# A Helical Minibinder Against a Streptococcal DUF3990 Protein

The target was a DUF3990 domain-containing protein from Streptococcus, and the sequence used may cover only one domain.

Target sequence: MKLYHYSTFENFPSIQKEGLKIGSDGFVYLAESHELARAFAYFYGLQAYALFEVDIEPNEISESTDHNAEYFKGLTQKTSAKCYISEHNIPADRVKFIDMFWV

Starting minibinder, 86 residues: QDFEDLEKITEELTEFAKLVAKILKKGGKKNKKKVKKLMKIVKKIFKDYAKLMEEEKKEDKDDDSDFKRTKKRMEKRLAKALKLAQ

Co-folded model of the target and the binder:
């Protein structure tokens, strides 16, 4: 399945070379849509970010409920705002740079 | 050889990405036309780097002409972007 991740420009080269590494909380966070990933980047006030598409299997992830889904449904104009976590690093060959954004 | 080239250009891109982030934080809004021109080039540089990663994986053979061509193009764009970013 295809999920989405945003990152700072600073991290772009390492993501392209090494993939997505679990953070200090032990997770990689993935959004169900590119619109949702962009909504998170907006919510956290990022001036610029890179957007990635992640190819991952459903048995490799779990649904996360750490976010306010109703707020993000409103922000994306969608009926769903699901996020997922991976407890493992995601190798670079499963990660594709698709676009970048700035304000 | 190509591994060494890739490590060098990765370091250059990382430093460049930090510079771009600083420009955007310092109020790129005051120089909107310059920032827009810069960011168009940055997107092309990021796409070139992603393409270099794909080409490096294919280069078990003696034919690395695509990698070298993409690397040269990226370096030219990086130089242009650094001039613009002054």
């Amino acid at each position: 399945m295809k999920l989405y991740h945003y990152s700072t420009f600073e991290n772009f080269p390492s993501i392209q070379k090494e993939g997505l590494k679990i953070g200090s909380d032990g997770f990689v966070y993935l959004a169900e849509s590119h619109e949702l990933a962009r909504a998170f980047a907006y919510f956290y006030g990022l001036q610029a970010y890179a957007l990635f598409e992640v190819d991952i299997e459903p048995n490799e992830i779990s649904e996360s409920t750490d976010h306010n889904a109703e707020y993000f449904k409103g922000l994306t104009q969608k009926t769903s705002a699901k996020c997922y976590i991976s407890e493992h690093n995601i190798p670079a060959d499963r990660v594709k740079f698709i676009d970048m954004f700035w304000v | 050889q190509d591994f060494e080239d890739l490590e060098k250009i990765t370091e250059e891109l990382t430093e460049f990405a930090k510079l771009v982030a600083k420009i955007l934080k310092k109020g790129g809004k005051k120089n909107k036309k310059k920032v827009k021109k810069l960011m168009k080039i940055v997107k092309k540089i990021f796409k070139d780097y992603a393409k270099l990663m794909e080409e490096e994986k294919k280069e078990d053979k003696d034919d690395d002409s695509d990698f070298k061509r993409t690397k040269k193009r990226m370096e030219k764009r990086l130089a242009k972007a650094l001039k613009l970013a002054q």

The site on the target combined helical residues, including F9, E10, F12, P13, Q16 and K17, with strand residues from F97 to W102 and the loop residue Q47. The binder met it with helices 1 and 2, laying mostly hydrophobic side chains against the aromatic rings, while its E7 and K43 formed salt bridges with target K17 and D99.

All structures and binding outcomes here were computed, not measured. Each variant was built from and compared with the reference, the best design up to that point. Substitutions always refer to the binder.

## K43E/F46I

With K43E/F46I, the modelled interface deteriorated sharply, and no reliable binding arrangement emerged. On helix 2, K43 had paired with target D99, and F46 had lain against target F9, F12, F97 and M100. Glutamate could repel D99, and isoleucine may underfill the ring's space, but the two effects could not be separated.

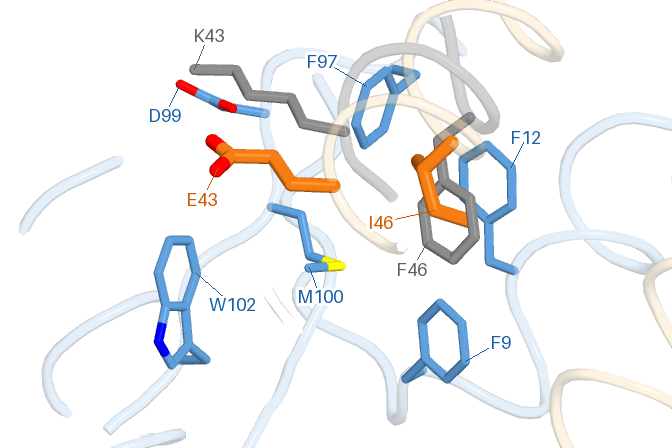
K43E/F46I beside target F9, F12, F97, D99 and M100, with old side chains gray, new ones orange and target residues blue. Only one of the repeated predictions is pictured each time, with dashes for its possible hydrogen bonds; a bond that most other predictions lack is treated as absent in the text.

## A17E/K57E

A17E/K57E scored far below the reference. On helix 1, the new glutamate kept alanine's contact with target F9 and reached E10 and P13, while position 57 lost only marginal contacts. An acid between nonpolar rings and another acid is a plausible liability, however much surface it touches.

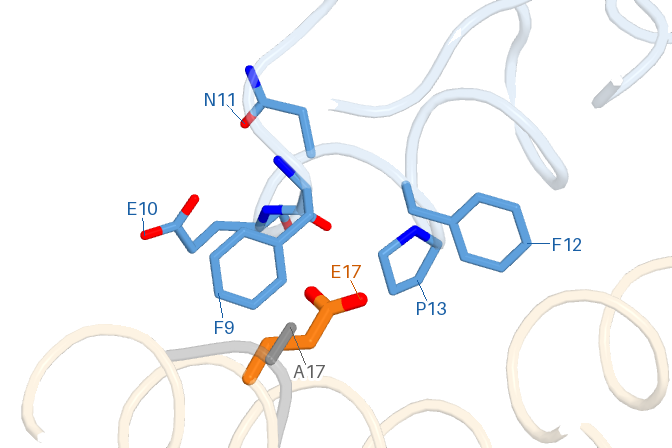
A17E with target F9, E10, F12 and P13.

## K47F

The modelled interface improved with K47F. Lysine on helix 2 had rested against target F97, and phenylalanine extended that contact to I98. An uncharged ring probably covered this hydrophobic strand surface better. The variant became the reference.

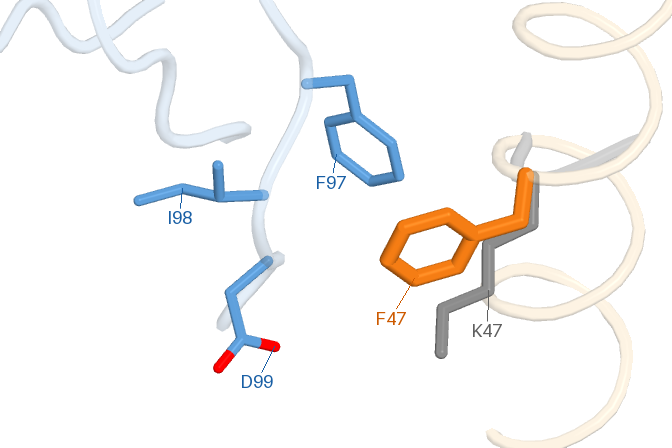
K47F with target F97, I98 and D99.

## A17L/A21V

A17L/A21V scored above the reference, and both substitutions were carried forward. On helix 1, L17 added target F12 and P13 to the existing F9 contact, and V21 met F9 where alanine had only grazed E10. Together they appeared to enclose F9 more fully, although binder F47 lost touch with target I98.

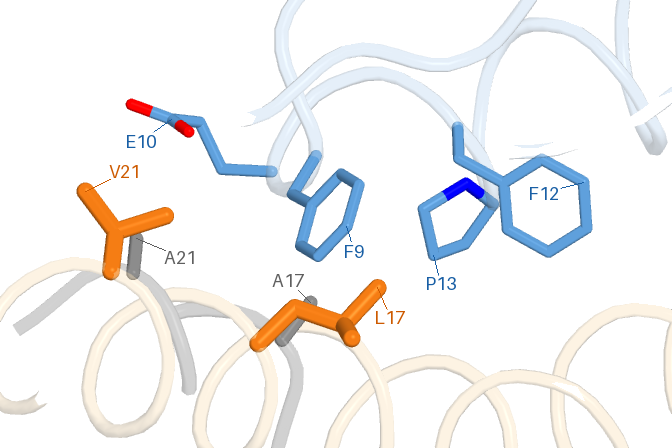
A17L/A21V with target F9, E10, F12 and P13.

## I9L/F46M

I9L/F46M left the modelled interface essentially unchanged and was not retained. Binder position 9 had no lasting target contact in either form. M46 reached the same partners as phenylalanine, suggesting that a flexible nonpolar chain could stand in for the ring.

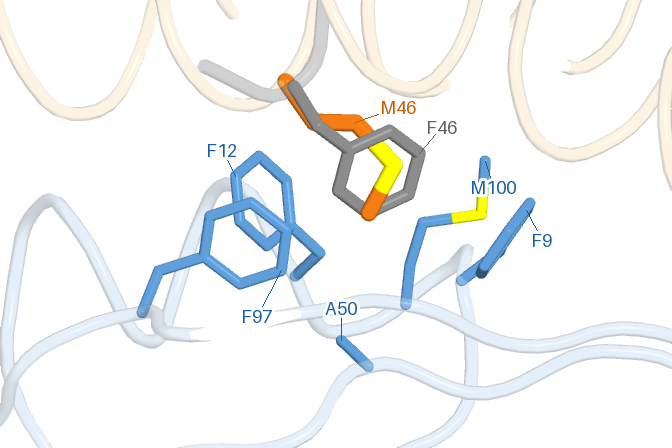
F46M with target F9, F12, F97 and M100.

## V21W/M53A

This variant, V21W/M53A, scored below the reference. Tryptophan lost valine's contact with target F9 and merely brushed Q47, while neighbouring binder residues L17 and V20 also shed contacts. On helix 2, A53 kept target Q16 but lost K17. The bulky indole may have disturbed the seating of helix 1, though the shorter side chain at 53 could have contributed.

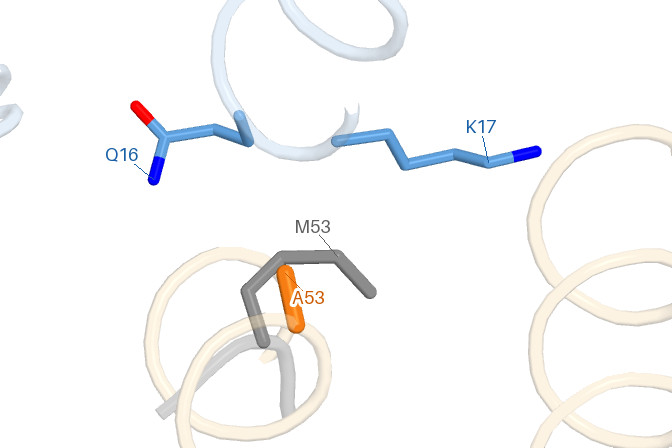
M53A with target Q16 and K17.

## A50V/M53V

A50V/M53V improved the modelled interface and became the reference. On helix 2, V50 added target F12 and Q16 to alanine's contact with F97, whereas V53 kept Q16 and relinquished K17. Binder Y49 gained a hydrogen bond to the backbone of target P13, and binder L6 and K25 reached target K17 and Q47. The paired valines may have let the helices settle more snugly.

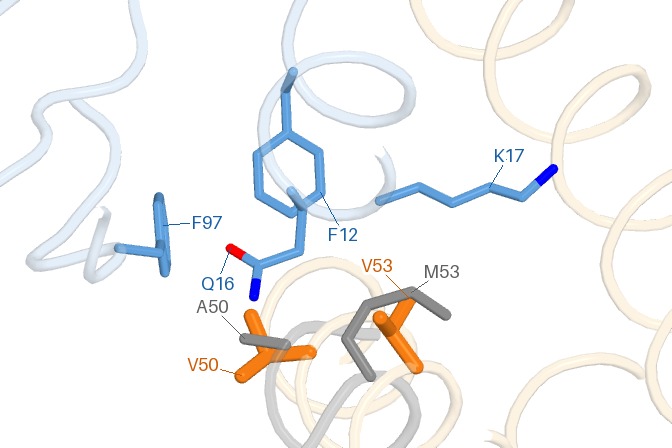
A50V/M53V with target F12, Q16, K17 and F97.

## Y49N/V53A

Under Y49N/V53A, the modelled interface deteriorated. Tyrosine had spanned target F12, P13 and Q16, but asparagine reached only F12 and lacked the backbone hydrogen bond. A53 lost its hold on Q16. Shortening both side chains probably left this part of the target helix poorly covered.

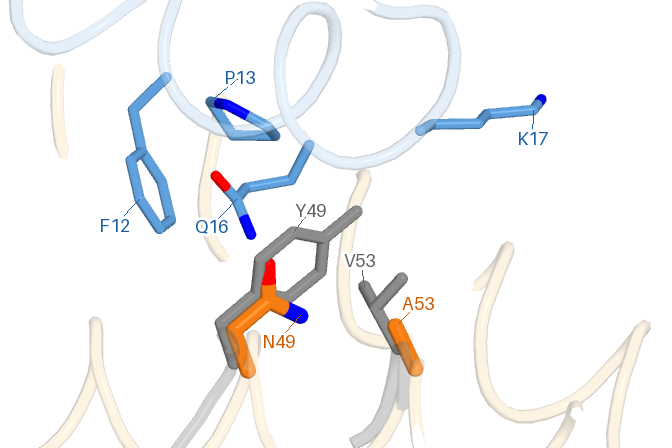
Y49N/V53A with target F12, P13, Q16 and K17.

## F46Y/Y49F

F46Y/Y49F scored far below the reference. The pair effectively moved a hydroxyl: Y46 gained a hydrogen bond to the backbone of target F9, and F49 lost the one to P13. Both rings kept their packing partners, so the contacts alone hardly explained so large a drop. Burying a polar group among the target's phenylalanines may have cost more than the new bond repaid.

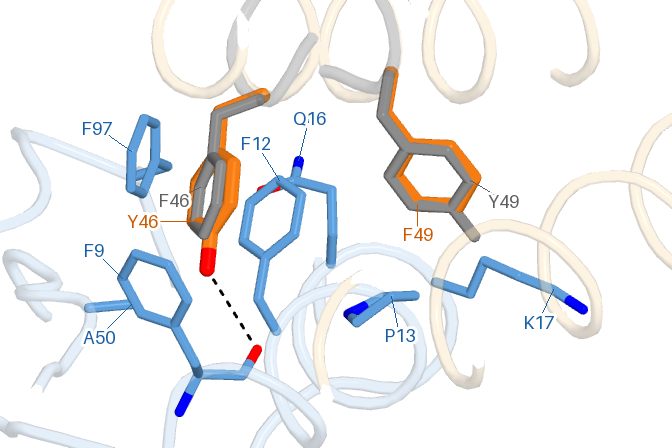
F46Y/Y49F with target F9, F12, P13, Q16 and F97.

## K25V

K25V scored level with the reference and was set aside. Valine on helix 1 touched target Q47 just as lysine had, implying that this loop contact needed neither length nor charge.

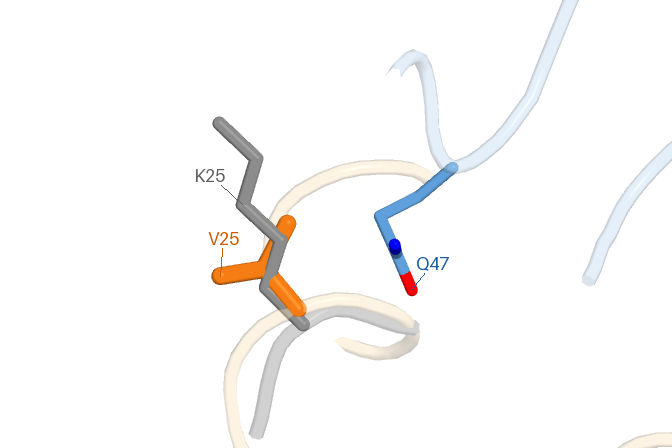
K25V with target Q47.

## F46H/K57N

The modelled interface deteriorated severely with F46H/K57N, leaving the binder without a dependable placement. K57 had only skimmed target K17 and A92, whereas F46 had occupied the hydrophobic centre. Histidine is the likelier cause, since its polar ring nitrogens would find few partners there.

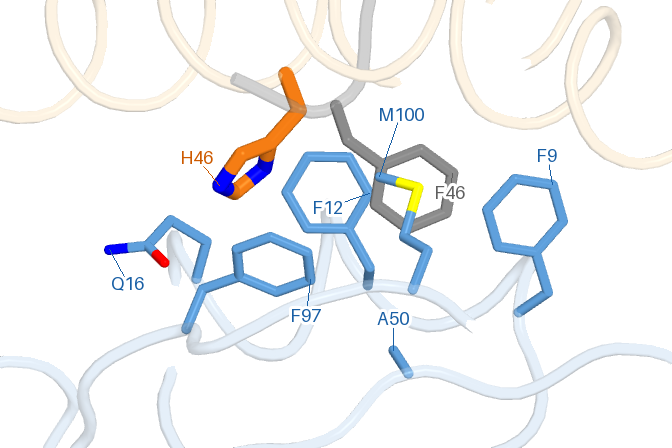
F46H with target F9, F12, F97 and M100.

## T14S/Y49K

T14S/Y49K scored far below the reference, and its position on the target was uncertain. T14 on helix 1 had made only glancing contact with target E10 and P13. The loss of Y49 probably mattered more, because lysine lacks the broad ring and would bring a positive charge near target K17.

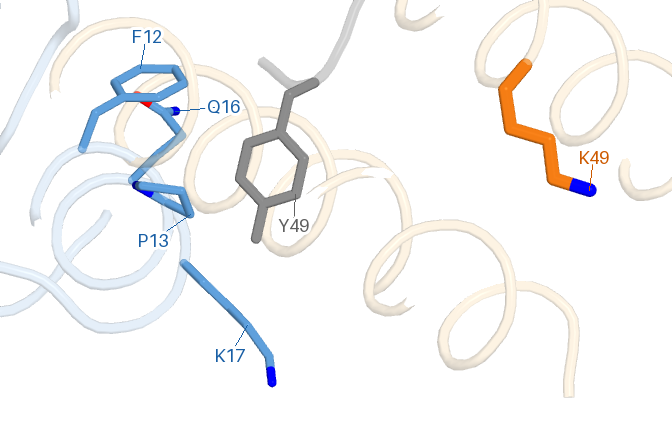
Y49K, with the variant laid onto the earlier design's pose, beside target F12, P13, Q16 and K17.

## L17R/F46M

A large deterioration of the modelled interface followed L17R/F46M. Arginine kept target F9 but exchanged P13 for E10, without forming a salt bridge, and binder V21 lost F9. M46 retained its partners and had been tolerated earlier, so the evidence pointed to the charge and bulk at binder position 17.

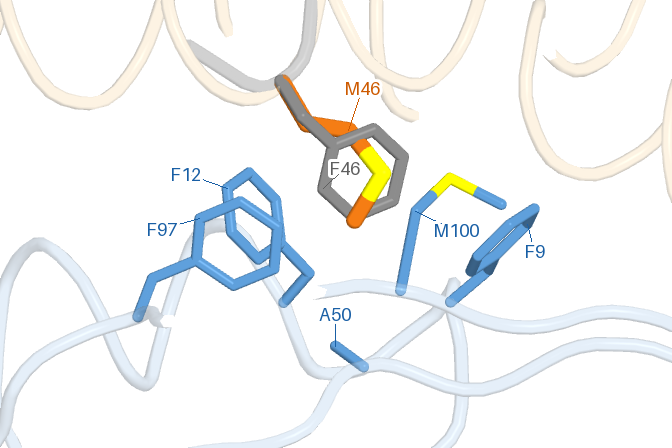
F46M with target F9, F12, F97 and M100.

## E7S/F46W

E7S/F46W fell far below the reference in score, with no trustworthy model of the complex. Serine could not maintain the salt bridge from helix 1 to target K17, and tryptophan may have been too large for the space F46 had filled. Either could have been responsible.

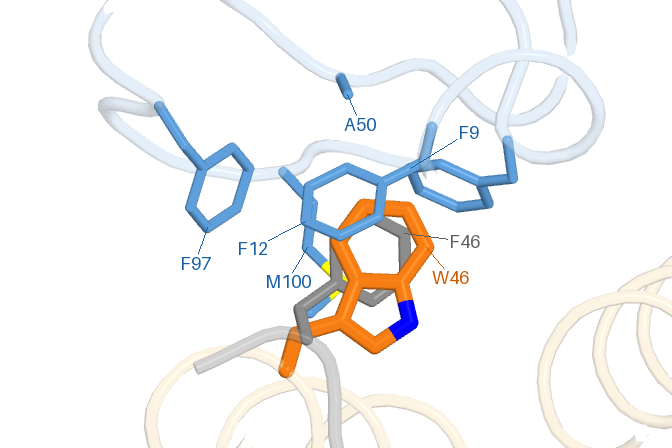
F46W with target F9, F12, F97 and M100.

## F46M

Alone, F46M scored about the same as the reference and was not adopted. Methionine again met target F9, F12, F97 and M100, and a new salt bridge between binder K18 and target E10 brought no evident net gain. The result strengthened the case against arginine in L17R/F46M.

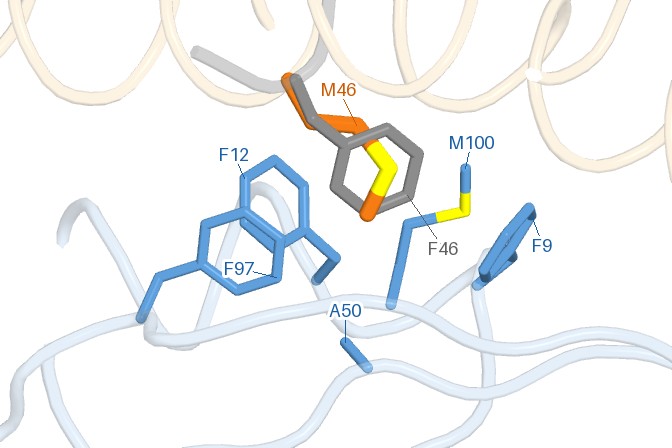
F46M on its own, with target F9, F12, F97 and M100.

## K25R/K57E

The modelled interface held steady with K25R/K57E, and the reference stood. R25 only brushed target Q47, and E57 made no persistent contact. Tolerance of this charge reversal suggested that the earlier A17E/K57E result arose mainly from binder position 17.

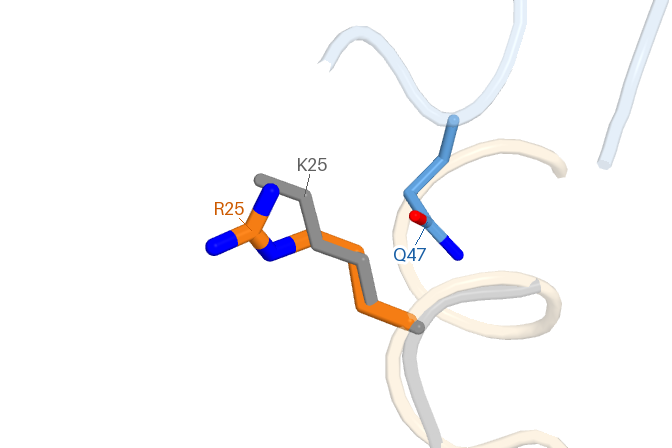
K25R with target Q47.

## V21F/M39Q

V21F/M39Q scored far below the reference. F21 lost target F9, as tryptophan had at this position. On helix 2, Q39 gave up methionine's contacts with target F9 and M100, while keeping W102 and hydrogen bonding to its backbone. Other binder residues gathered around W102, but apparently could not compensate for the lost nonpolar packing.

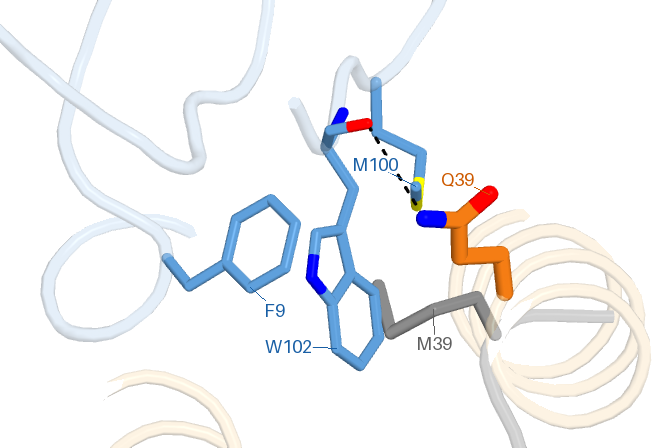
M39Q with target F9, M100 and W102.

## V35I

V35I made no appreciable difference to the modelled interface and was not kept. The extra carbon on helix 2 firmed up a faint contact with target W102. That ring already lay against binder L24 and M39, so further coverage perhaps offered little.

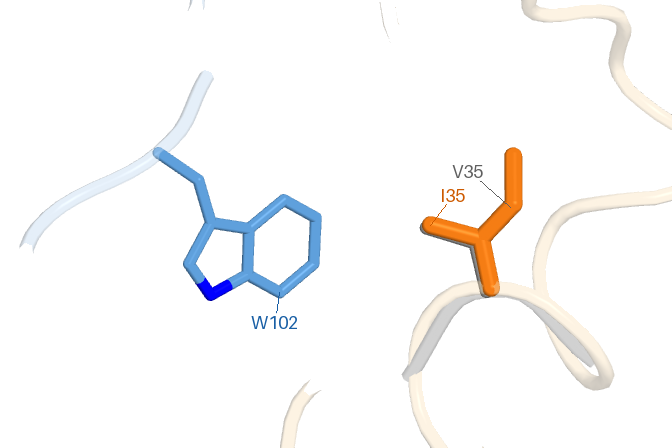
V35I with target W102.

## K43R/F47R

K43R/F47R scored on a par with the reference, which remained in place. R43 preserved the salt bridge to target D99 and added a hydrogen bond to the backbone of M100, while R47 lost contact with F97. A gain at one position may have offset a loss at the other, but neither substitution was tested alone.

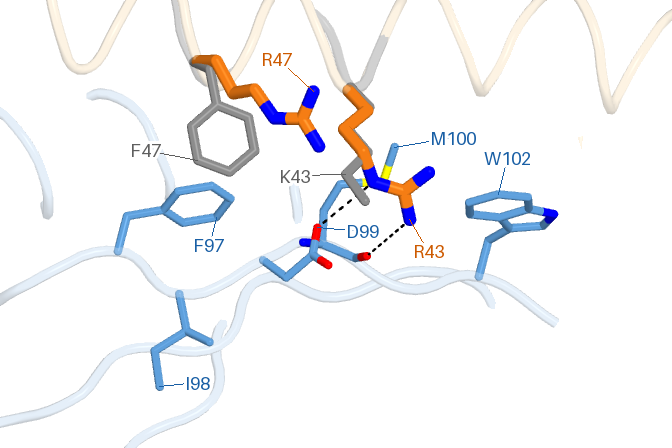
K43R/F47R with target F97, D99 and M100.

## The resulting design

The best design carried A17L/A21V/K47F/A50V/M53V. It scored far above the starting binder, and its interface was predicted with confidence.

Final sequence: QDFEDLEKITEELTEFLKLVVKILKKGGKKNKKKVKKLMKIVKKIFFDYVKLVEEEKKEDKDDDSDFKRTKKRMEKRLAKALKLAQ

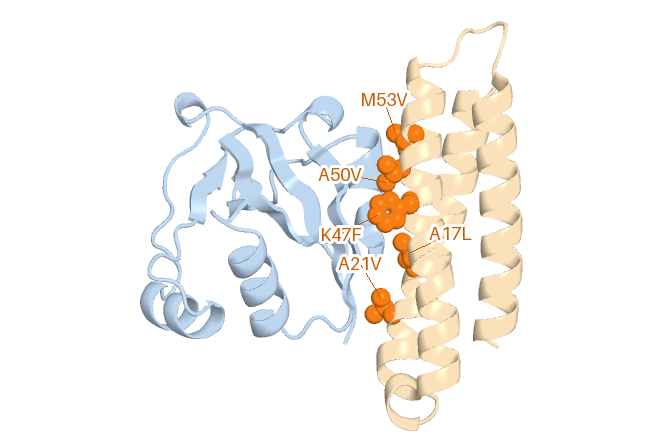
The whole final complex, with the target pale blue, the binder pale orange and side chains that differ from the start shown as orange spheres.

## What the predictions favor

The predictions favor close-fitting hydrophobic coverage of target F9, F12, P13, F97 and M100. Binder position 46 sat at the centre and accepted phenylalanine or methionine. Variants with isoleucine, histidine, tyrosine or tryptophan there scored far lower, though each carried a second substitution.

On binder helix 1, the models preferred leucine at 17 with valine at 21, and disfavored variants with a charge at 17 or an aromatic ring at 21. On helix 2, they favored valines at 50 and 53, phenylalanine over lysine at 47, and tyrosine at 49 for its packing and its hydrogen bond to target P13. Methionine at 39 appeared worth keeping as a nonpolar link between target F9, M100 and W102.

Around this core, the better-scoring designs kept binder E7 opposite target K17, and lysine or arginine at 43 opposite target D99. Binder positions 9, 25, 35 and 57 tolerated change without predicted benefit. Above all, the models argue against trading well-fitted nonpolar packing for polar or oversized groups, even when these add a hydrogen bond.